# Mutating a nanobody against a GntR-type protein

The target was an HTH gntR-type domain-containing protein from Actinomycetes.

Target sequence: MVEWTGRFAYKQVADDLRRRIAAGEFAETGQLPSLAQLQEKYGATVTVARAAINQLKADGLAVSHQGKGAFLTPNAGRAAQLADPAAAVTELREEVEKLRSEVGDLRRRVAVLEGD

Starting nanobody: DVQLVESGGGLVQPGGSLRLSCAASGRTFSIYITGWFRQAPGKAREFVVAINRNGFTHDAVSLEGRFTISRDNAKNTVYLQINSLRPEDTAVYYCASRRPSEGYSVLDESHWDYWGQGTLVTVSS

Predicted starting complex, target first:
């Protein structure tokens, strides 16, 4: 089986890293794997590994520190969890329900104040 | 060889706040990732939040940031500040600690080496 890897590989690596960030797999160091470790784990070229890290930086999940690698931002775990479509839908549904309840309460209080 | 003792649990009203403590003894607490799990009646134990040696934290997004972990190196103690308490936060809260390791999910309780006995938090309805 021949697999087409170059054009989608960095997105697949970034997606897996995002899942691992959401699961707290890097919580002990707050640091993403080195480019060498990414190449070994994913069978990726250095170009693909770097592109994956750059995607995570563009997403706001990581920042580079020259000579020390890529580090997670303080909110990376929450951001990665919210970027999961299923988790994002659940969170939005809960927020909408809370807001609907608050609007309902406010409407009842206003109705009392305005009417009889 | 690491022993964890939770305290600070109790009965609180909805909307209230509570601070739990996890005191560690034995080995140096500062080299371990430390976190909190909770188990509500009839449910599986679930991850709440963790903190590493350098102060980096990871929390469960479903808890909406109401749970804040901190540590006091002088006392070898980790705290869990719980704000805006809700009836569904009623659970036994466990402190746990894990030796440094690579790439293990904090969500998987089987990867945590040391556990306290738990402290009960009850939020009245």
């Amino acid at each position: 089986m021949v697999e087409w890897t170059g054009r989608f590989a960095y997105k697949q690596v970034a997606d897996d890293l995002r899942r691992r960030i959401a699961a707290g797999e890097f919580a002990e160091t707050g640091q993403l794997p080195s480019l060498a470790q990414l190449q070994e784990k994913y069978g990726a070229t250095v170009t693909v590994a770097r592109a994956a890290i750059n995607q995570l930086k563009a997403d706001g999940l990581a920042v580079s520190h020259q000579g020390k690698g890529a580090f997670l931002t303080p909110n990376a775990g929450r951001a990665a969890q919210l970027a999961d479509p299923a988790a994002a839908v659940t969170e939005l549904r809960e927020e909408v329900e809370k807001l609907r309840s608050e609007v309902g309460d406010l409407r009842r209080r206003v109705a009392v104040l305005e009417g009889d | 060889d690491v022993q964890l003792v939770e305290s600070g649990g109790g009965l609180v009203q909805p909307g209230g706040s509570l601070r739990l403590s996890c005191a560690a003894s034995g080995r140096t607490f500062s080299i371990y990732i430390t976190g909190w799990f909770r188990q509500a009646p009839g449910k599986a134990r679930e991850f709440v939040v963790a903190i590493n040696r350098n102060g980096f934290t990871h929390d469960a997004v479903s808890l909406e940031g109401r749970f804040t972990i901190s540590r006091d190196n002088a006392k070898n103690t980790v705290y869990l500040q719980i704000n805006s308490l809700r009836p569904e936060d009623t659970a036994v809260y466990y402190c746990a600690s894990r030796r440094p390791s690579e790439g293990y999910s904090v969500l998987d309780e089987s990867h945590w080496d040391y556990w306290g006995q738990g402290t009960l938090v009850t939020v009245s309805s």

The site comprised the target's helix and loop residues from Ile21 to Gly30 and a second stretch from Leu72 to Leu82. It offered small residues with accessible backbone, acidic Glu25 and Glu28, and basic Arg78. All structures and effects described here were predicted by a model, not measured, and real binding may differ.

The starting nanobody met the first stretch with all three of its binding loops (CDR1, CDR2 and CDR3), and the second with CDR2 and framework Val61. Each variant was compared with the baseline, the best design up to that point. All mutations were in the binder, which is numbered sequentially rather than by an antibody scheme.

## 1. Tyrosine 104 to arginine, valine 106 to threonine

In CDR3, Tyr104 grazed target Gly24 and Glu25, while Val106 rested on target Gly24 and shared a backbone hydrogen bond with target Ala23. With these mutations on the binder, predicted binding was down against the baseline.

The variant could not be placed reliably. Threonine resembles valine in shape, but its hydroxyl may have suited that close contact poorly. The arginine could also have been responsible.

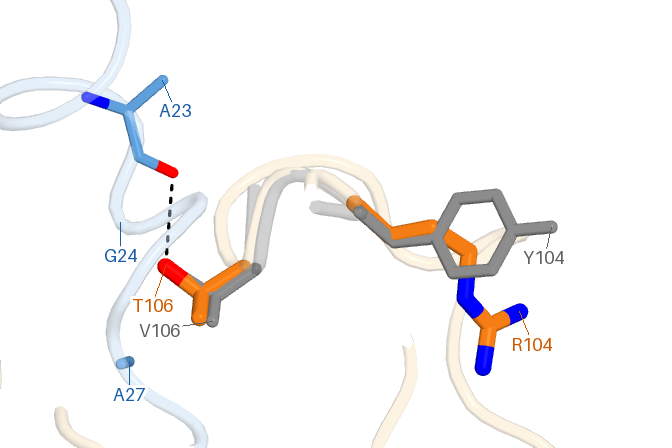
Valine 106 to threonine and tyrosine 104 to arginine near target Ala23, Gly24 and Ala27, with old side chains gray, new ones orange and target residues blue. Each close-up shows one of several predicted models, with close polar atoms joined by dashes; only those that persist from model to model count as bonds in the text.

## 2. Asparagine 52 to glutamine, arginine 98 to histidine

Asn52 in CDR2 hydrogen-bonded to the backbone of target Ala27 and Glu28, and Arg98 in CDR3 formed a salt bridge with that glutamate. The mutations seemed to diminish predicted affinity greatly.

No dependable binding geometry emerged. Glutamine's extra carbon may have pushed its amide out of register, and histidine, short and mostly neutral, was probably a poor substitute for arginine.

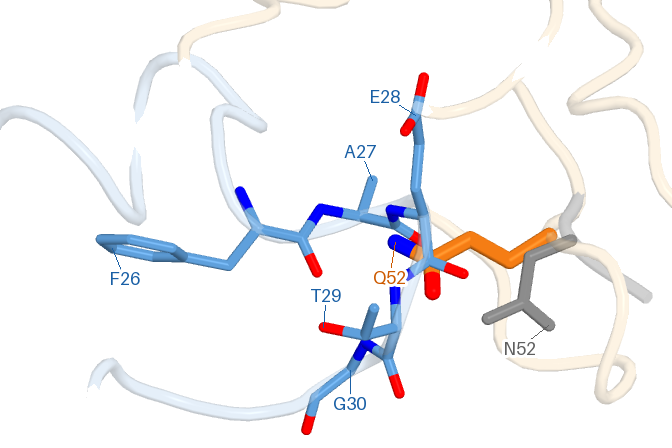
Asparagine 52 to glutamine, overlaid on the baseline pose, beside target Phe26 to Gly30.

## 3. Phenylalanine 56 to tyrosine, tyrosine 104 to lysine

Phe56 in CDR2 lay against target Ala27, Gly30 and Leu72, while Tyr104 skimmed target Gly24 and Glu25. The binder bearing both mutations was predicted to engage the target more tightly, and it became the baseline.

Tyr56 and Lys104 kept their predecessors' partners, so the contacts did not explain the gain. Lysine may have added a longer-range attraction to target Glu25, although a positive charge here had not been enough in variant 1.

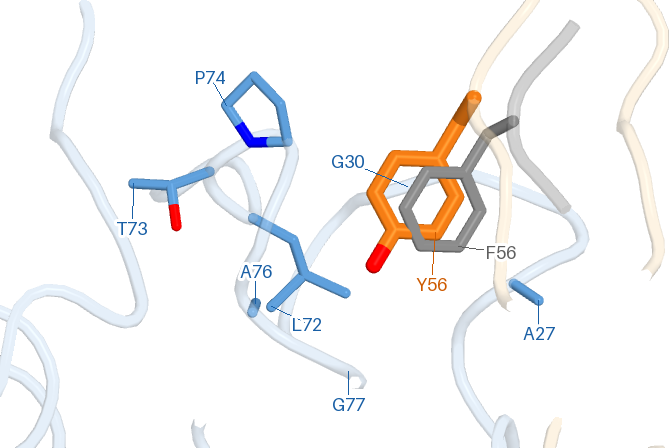
Phenylalanine 56 to tyrosine near target Ala27, Gly30 and Leu72.

## 4. Aspartate 59 to asparagine, serine 101 to aspartate

Asp59 in CDR2 made a salt bridge with target Arg78 and a backbone hydrogen bond to target Gln81. Ser101 in CDR3 hydrogen-bonded to target Glu28 through both backbone and side chain. Once the mutations were made, the modelled interaction was severely undermined.

The new contacts were uncertain, but both changes looked electrostatically unfavorable: one removed the charge facing target Arg78, and the other put an acid beside target Glu28.

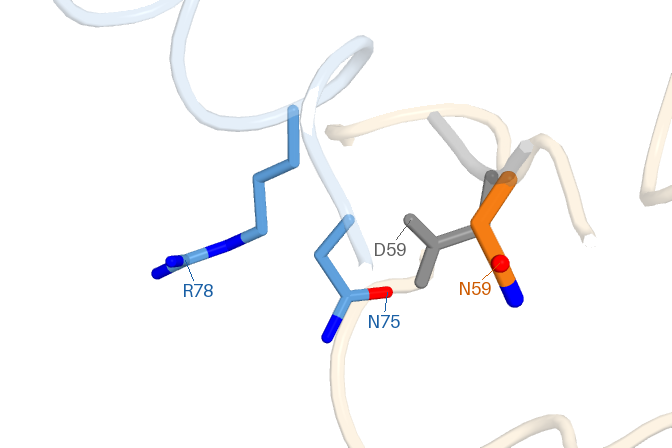
Aspartate 59 to asparagine near target Asn75 and Arg78.

## 5. Tyrosine 56 to asparagine, serine 105 to asparagine

Tyr56 covered target Ala27, Gly30 and Leu72. Ser105 in CDR3 sat against target Ala23 and hydrogen-bonded to its backbone. Owing to these mutations, the predicted complex weakened sharply.

The binder's position was unresolved. Asparagine probably could not cover the patch as a ring did, and at position 105 it may have been too bulky for serine's close approach.

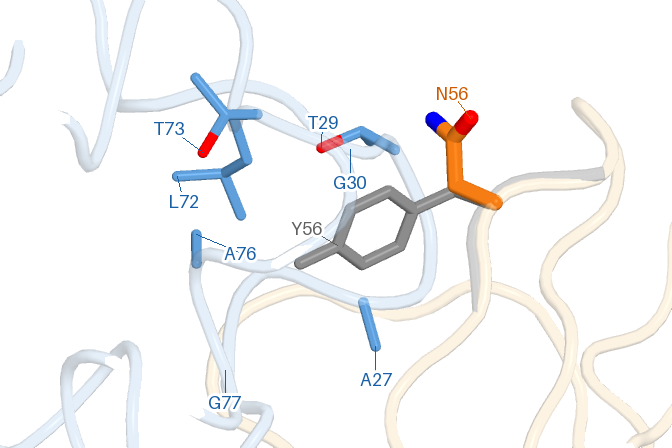
Tyrosine 56 to asparagine, overlaid on the baseline pose, near target Ala27, Gly30 and Leu72.

## 6. Arginine 98 to methionine, glycine 103 to valine

Arg98 paired with target Glu28, and Gly103 in CDR3 hydrogen-bonded, backbone to backbone, with target Glu25. With this pair on the binder, computed binding was far down.

There was no trustworthy arrangement to inspect. Methionine cannot form a salt bridge, and valine restricts the backbone angles open to glycine, so either could have loosened CDR3's hold.

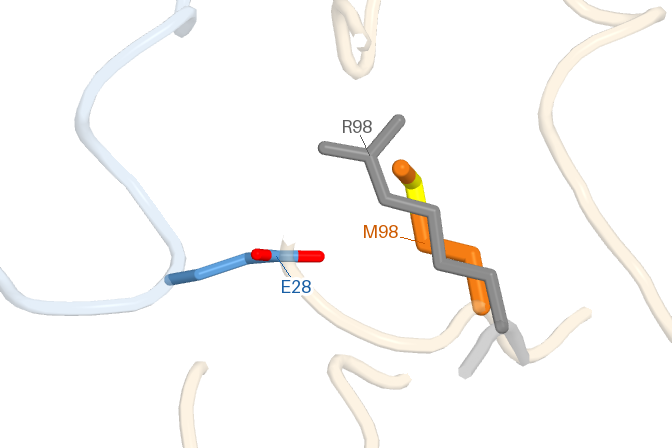
Arginine 98 to methionine, overlaid on the baseline pose, beside target Glu28.

## 7. Arginine 99 to tyrosine, leucine 107 to valine

In CDR3, Arg99 only brushed target Glu28, whereas Leu107 packed against target Ala23. The mutations seemed to diminish predicted affinity.

Tyr99 made no consistent target contact, and Val107 scarcely reached target Ala23. The shorter side chain probably gave up useful packing, though losing the charge at position 99 may also have mattered.

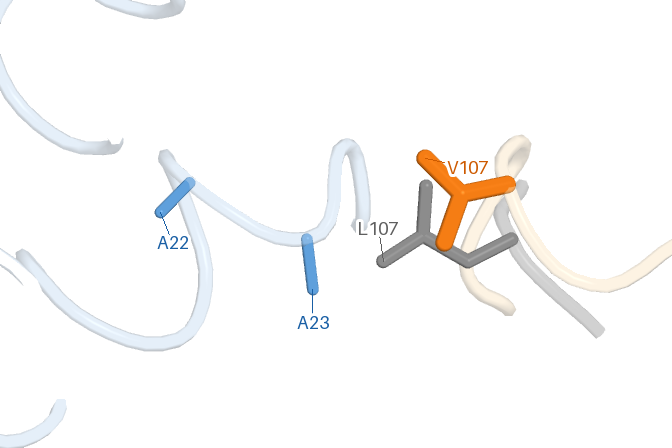
Leucine 107 to valine near target Ala22 and Ala23.

## 8. Asparagine 52 to glutamine, tyrosine 56 to phenylalanine

Asn52 bonded to the backbone of target Ala27 and Glu28, near where Tyr56 met target Ala27, Gly30 and Leu72. The binder bearing these mutations was predicted to engage the target far less tightly than the baseline did.

No clear docking emerged. Phenylalanine had packed here in the starting design, so suspicion fell on glutamine, which variant 2 also carried. Hydrogen bonds to backbone leave little room for a change in reach.

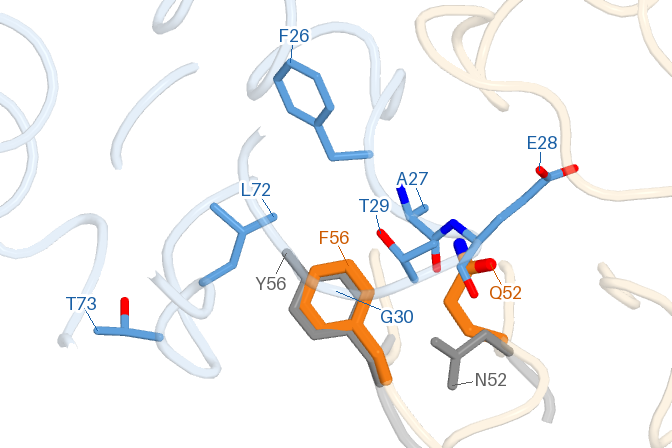
Tyrosine 56 to phenylalanine and asparagine 52 to glutamine, overlaid on the baseline pose, near target Ala27, Glu28, Gly30 and Leu72.

## 9. Lysine 104 to aspartate

Lys104 made only glancing contact with target Gly24 and Glu25. Once this mutation was made, the predicted interaction was badly undermined.

Asp104 touched the same residues just as lightly. The likeliest explanation was repulsion from the acidic surface around target Glu25, since charges act over a distance and can matter even where contact is slight.

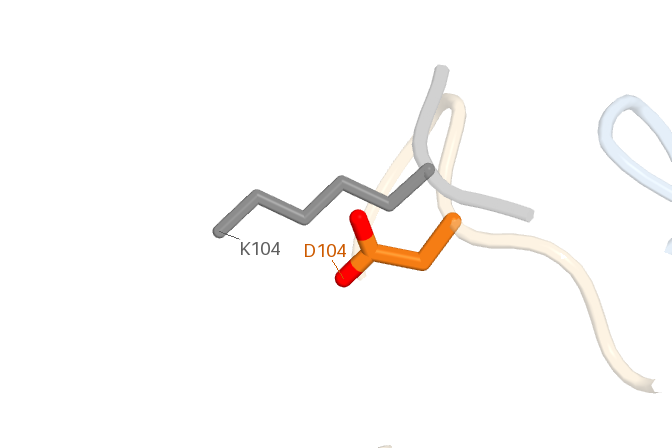
Lysine 104 to aspartate, with no target residue close enough to be drawn.

## 10. Tyrosine 56 to phenylalanine, arginine 99 to threonine

Tyr56 rested on target Ala27, Gly30 and Leu72, and Arg99 grazed target Glu28. With both mutated, the predicted complex stayed about as strong as before, and the baseline was kept.

Phe56 and Thr99 preserved those contacts, so the tyrosine hydroxyl and the charge at position 99 appeared dispensable. Unless the two effects cancelled, this pointed to Lys104 for the gain in variant 3 and to Gln52 for the loss in variant 8.

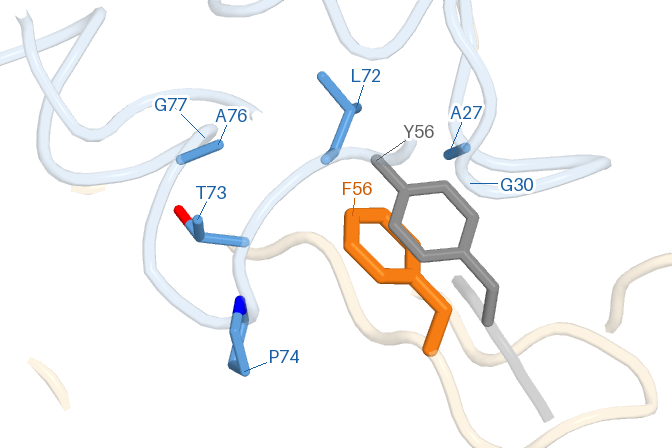
Tyrosine 56 to phenylalanine near target Ala27, Gly30 and Leu72.

## 11. Serine 101 to leucine, lysine 104 to glutamine

Ser101 held target Glu28 through its backbone and hydroxyl, while Lys104 skimmed target Gly24 and Glu25. With these mutations on the binder, predicted binding was down steeply.

Leu101 retained only the backbone bond, and Gln104 remained a marginal contact. The missing hydroxyl, the missing positive charge or both probably accounted for the loss.

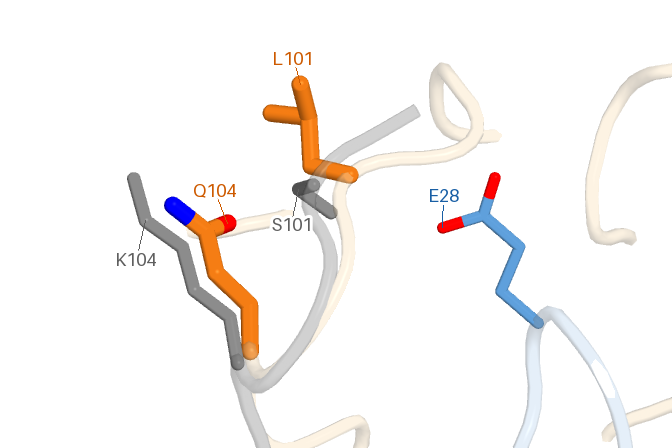
Serine 101 to leucine and lysine 104 to glutamine, shown with target Glu28.

## 12. Glutamate 102 to aspartate, leucine 107 to phenylalanine

Glu102 in CDR3 made a backbone hydrogen bond to target Glu28, and Leu107 lay against target Ala23. The mutations seemed to enhance predicted affinity, and both entered the baseline.

Phe107 still packed against target Ala23, while Asp102 hardly touched target Glu28. Binder His58 gained a hydrogen bond to target Gln81. However, binder Arg98 lost its salt bridge, and binder Ile33 and Ser105 stopped packing against target Glu28 and Ala23, respectively. The broader ring and the new bond may have outweighed these losses, but neither mutation was tested alone.

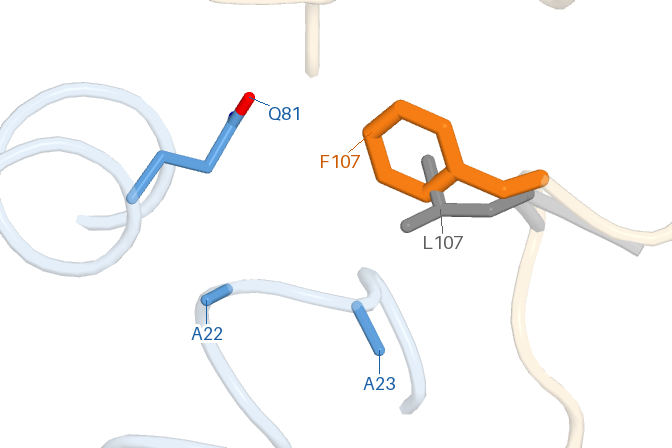
Leucine 107 to phenylalanine near target Ala22, Ala23 and Gln81.

## 13. Tyrosine 56 to isoleucine, valine 106 to glutamine

Tyr56 covered target Ala27, Gly30 and Leu72. Val106 sat on target Gly24 and bonded to the backbone of target Ala23. The binder bearing this pair was predicted to engage the target much less tightly.

Its placement was too uncertain to read contacts. Branched isoleucine may have been a poor replacement for a flat ring, and glutamine may have been too long and polar to lie against target Gly24.

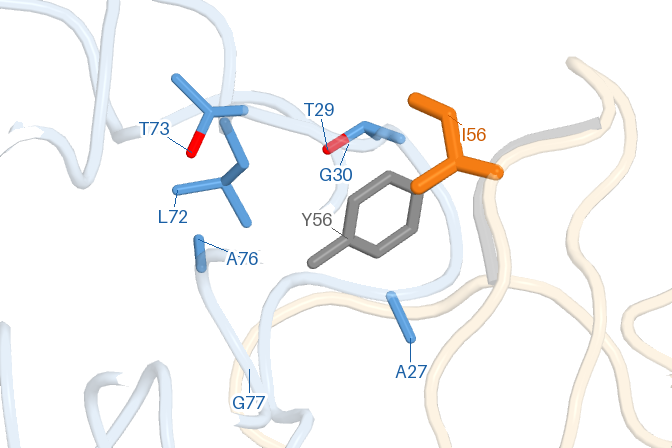
Tyrosine 56 to isoleucine, overlaid on the baseline pose, near target Ala27, Gly30 and Leu72.

## 14. Serine 105 to arginine, phenylalanine 107 to threonine

Both binder residues met target Ala23, Ser105 by a hydrogen bond to its backbone and Phe107 by packing. Once they were mutated, the computed interaction was greatly undermined.

The model settled on no convincing complex. Arginine may have crowded a spot suited to serine, while threonine, like valine earlier, was probably too short at position 107.

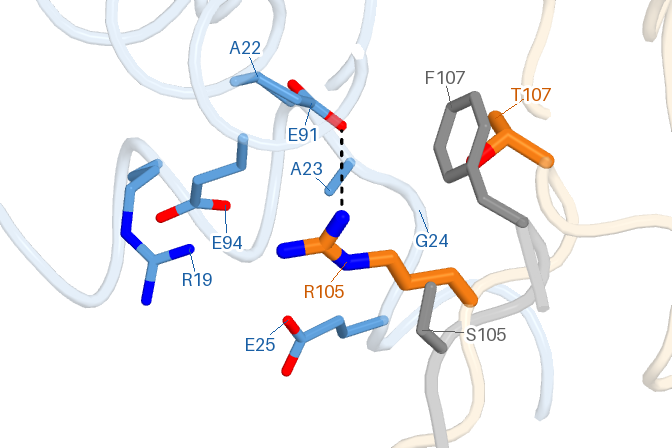
Serine 105 to arginine and phenylalanine 107 to threonine, with target residues including Ala22, Ala23, Gly24 and Glu25.

## 15. Tyrosine 32 to alanine

Tyr32 in CDR1 had no persistent contact with the target. Owing to this mutation, the predicted complex strengthened, and the variant became the baseline.

Ala32 now packed against target Glu28, and binder Ile33 and Arg98 recovered their packing and salt bridge with that same glutamate. Removing the bulky ring probably let the loops close around it.

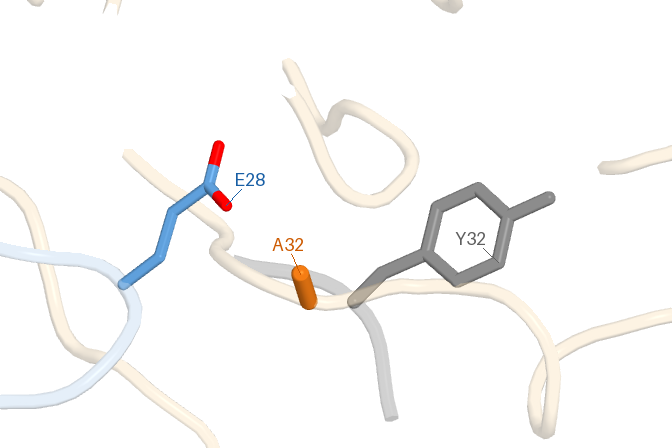
Tyrosine 32 to alanine beside target Glu28.

## 16. Arginine 98 to glycine, phenylalanine 107 to tyrosine

Arg98 formed the restored salt bridge with target Glu28, and Phe107 leaned on target Ala23. With these mutations on the binder, predicted binding was far below the baseline.

The binder shifted, and neither new residue kept a stable target contact. Binder Ile33 and Ser101 also lost their packing and hydrogen bonds with target Glu28. Removing arginine may have unravelled that network, though the added hydroxyl at position 107 could also have displaced the loop.

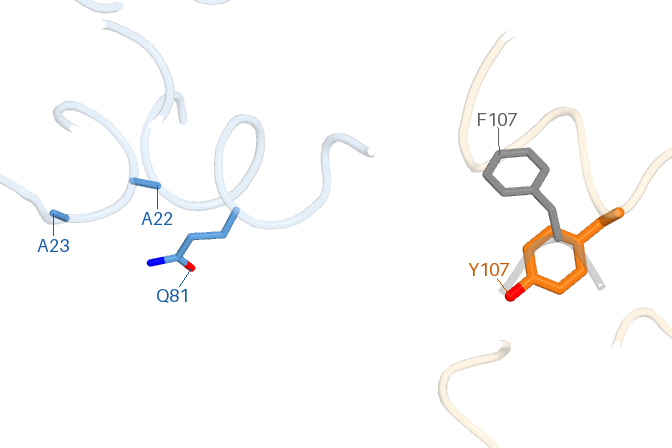
Phenylalanine 107 to tyrosine near target Ala22, Ala23 and Gln81.

## 17. Arginine 99 to lysine

Arg99 lay at the fringe of the interface, just touching target Glu28. The mutation seemed to leave predicted affinity essentially intact, and the baseline was kept.

Lys99 made the same faint contact. Together with the threonine in variant 10, this suggested a fairly tolerant position.

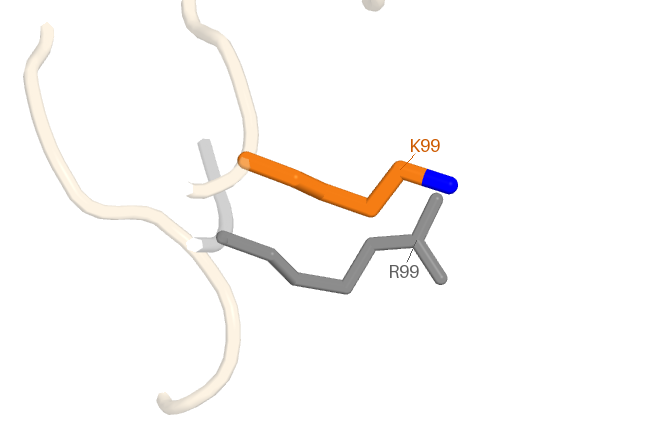
Arginine 99 to lysine, with no target residue near enough to be shown.

## The resulting design

The best design was variant 15, predicted to bind far better than the starting nanobody, with a confidently modelled interface. It carried tyrosine 32 to alanine, phenylalanine 56 to tyrosine, glutamate 102 to aspartate, tyrosine 104 to lysine and leucine 107 to phenylalanine.

Final sequence: DVQLVESGGGLVQPGGSLRLSCAASGRTFSIAITGWFRQAPGKAREFVVAINRNGYTHDAVSLEGRFTISRDNAKNTVYLQINSLRPEDTAVYYCASRRPSDGKSVFDESHWDYWGQGTLVTVSS

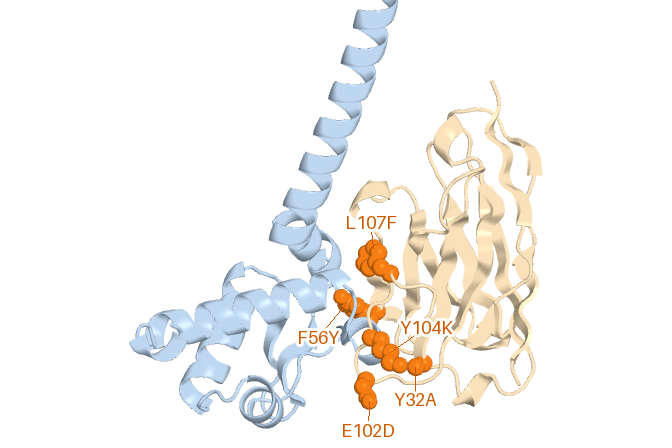
The whole final complex, with the target pale blue, the binder pale orange and side chains that differ from the start as orange spheres.

## What this target wanted from a binder

The predictions favored a binder that enclosed target Glu28, with small Ala32 and nonpolar Ile33 for packing, short polar Asn52 and Ser101 for hydrogen bonds, and Arg98 for a salt bridge. Near target Glu25, they strongly preferred lysine to aspartate at binder position 104.

For packing, they favored an aromatic ring at binder position 56, over target Ala27, Gly30 and Leu72. Along target Ala23 and Gly24, they favored the binder's small Ser105, nonpolar Val106 and large, hydrophobic Phe107. Binder Asp59 supplied the countercharge to target Arg78, alongside contacts from binder His58 and Val61, which were never mutated.

The predictions argued against adding acids at binder positions 101 and 104, lengthening Asn52, removing the charge of Asp59 or Arg98, losing the ring at 56, enlarging Gly103 or Ser105, making 106 polar, and making 107 shorter or more polar. Most of these preferences were inferred from paired mutations, so the firmest were those tested alone: alanine over tyrosine at position 32, and lysine over aspartate at position 104.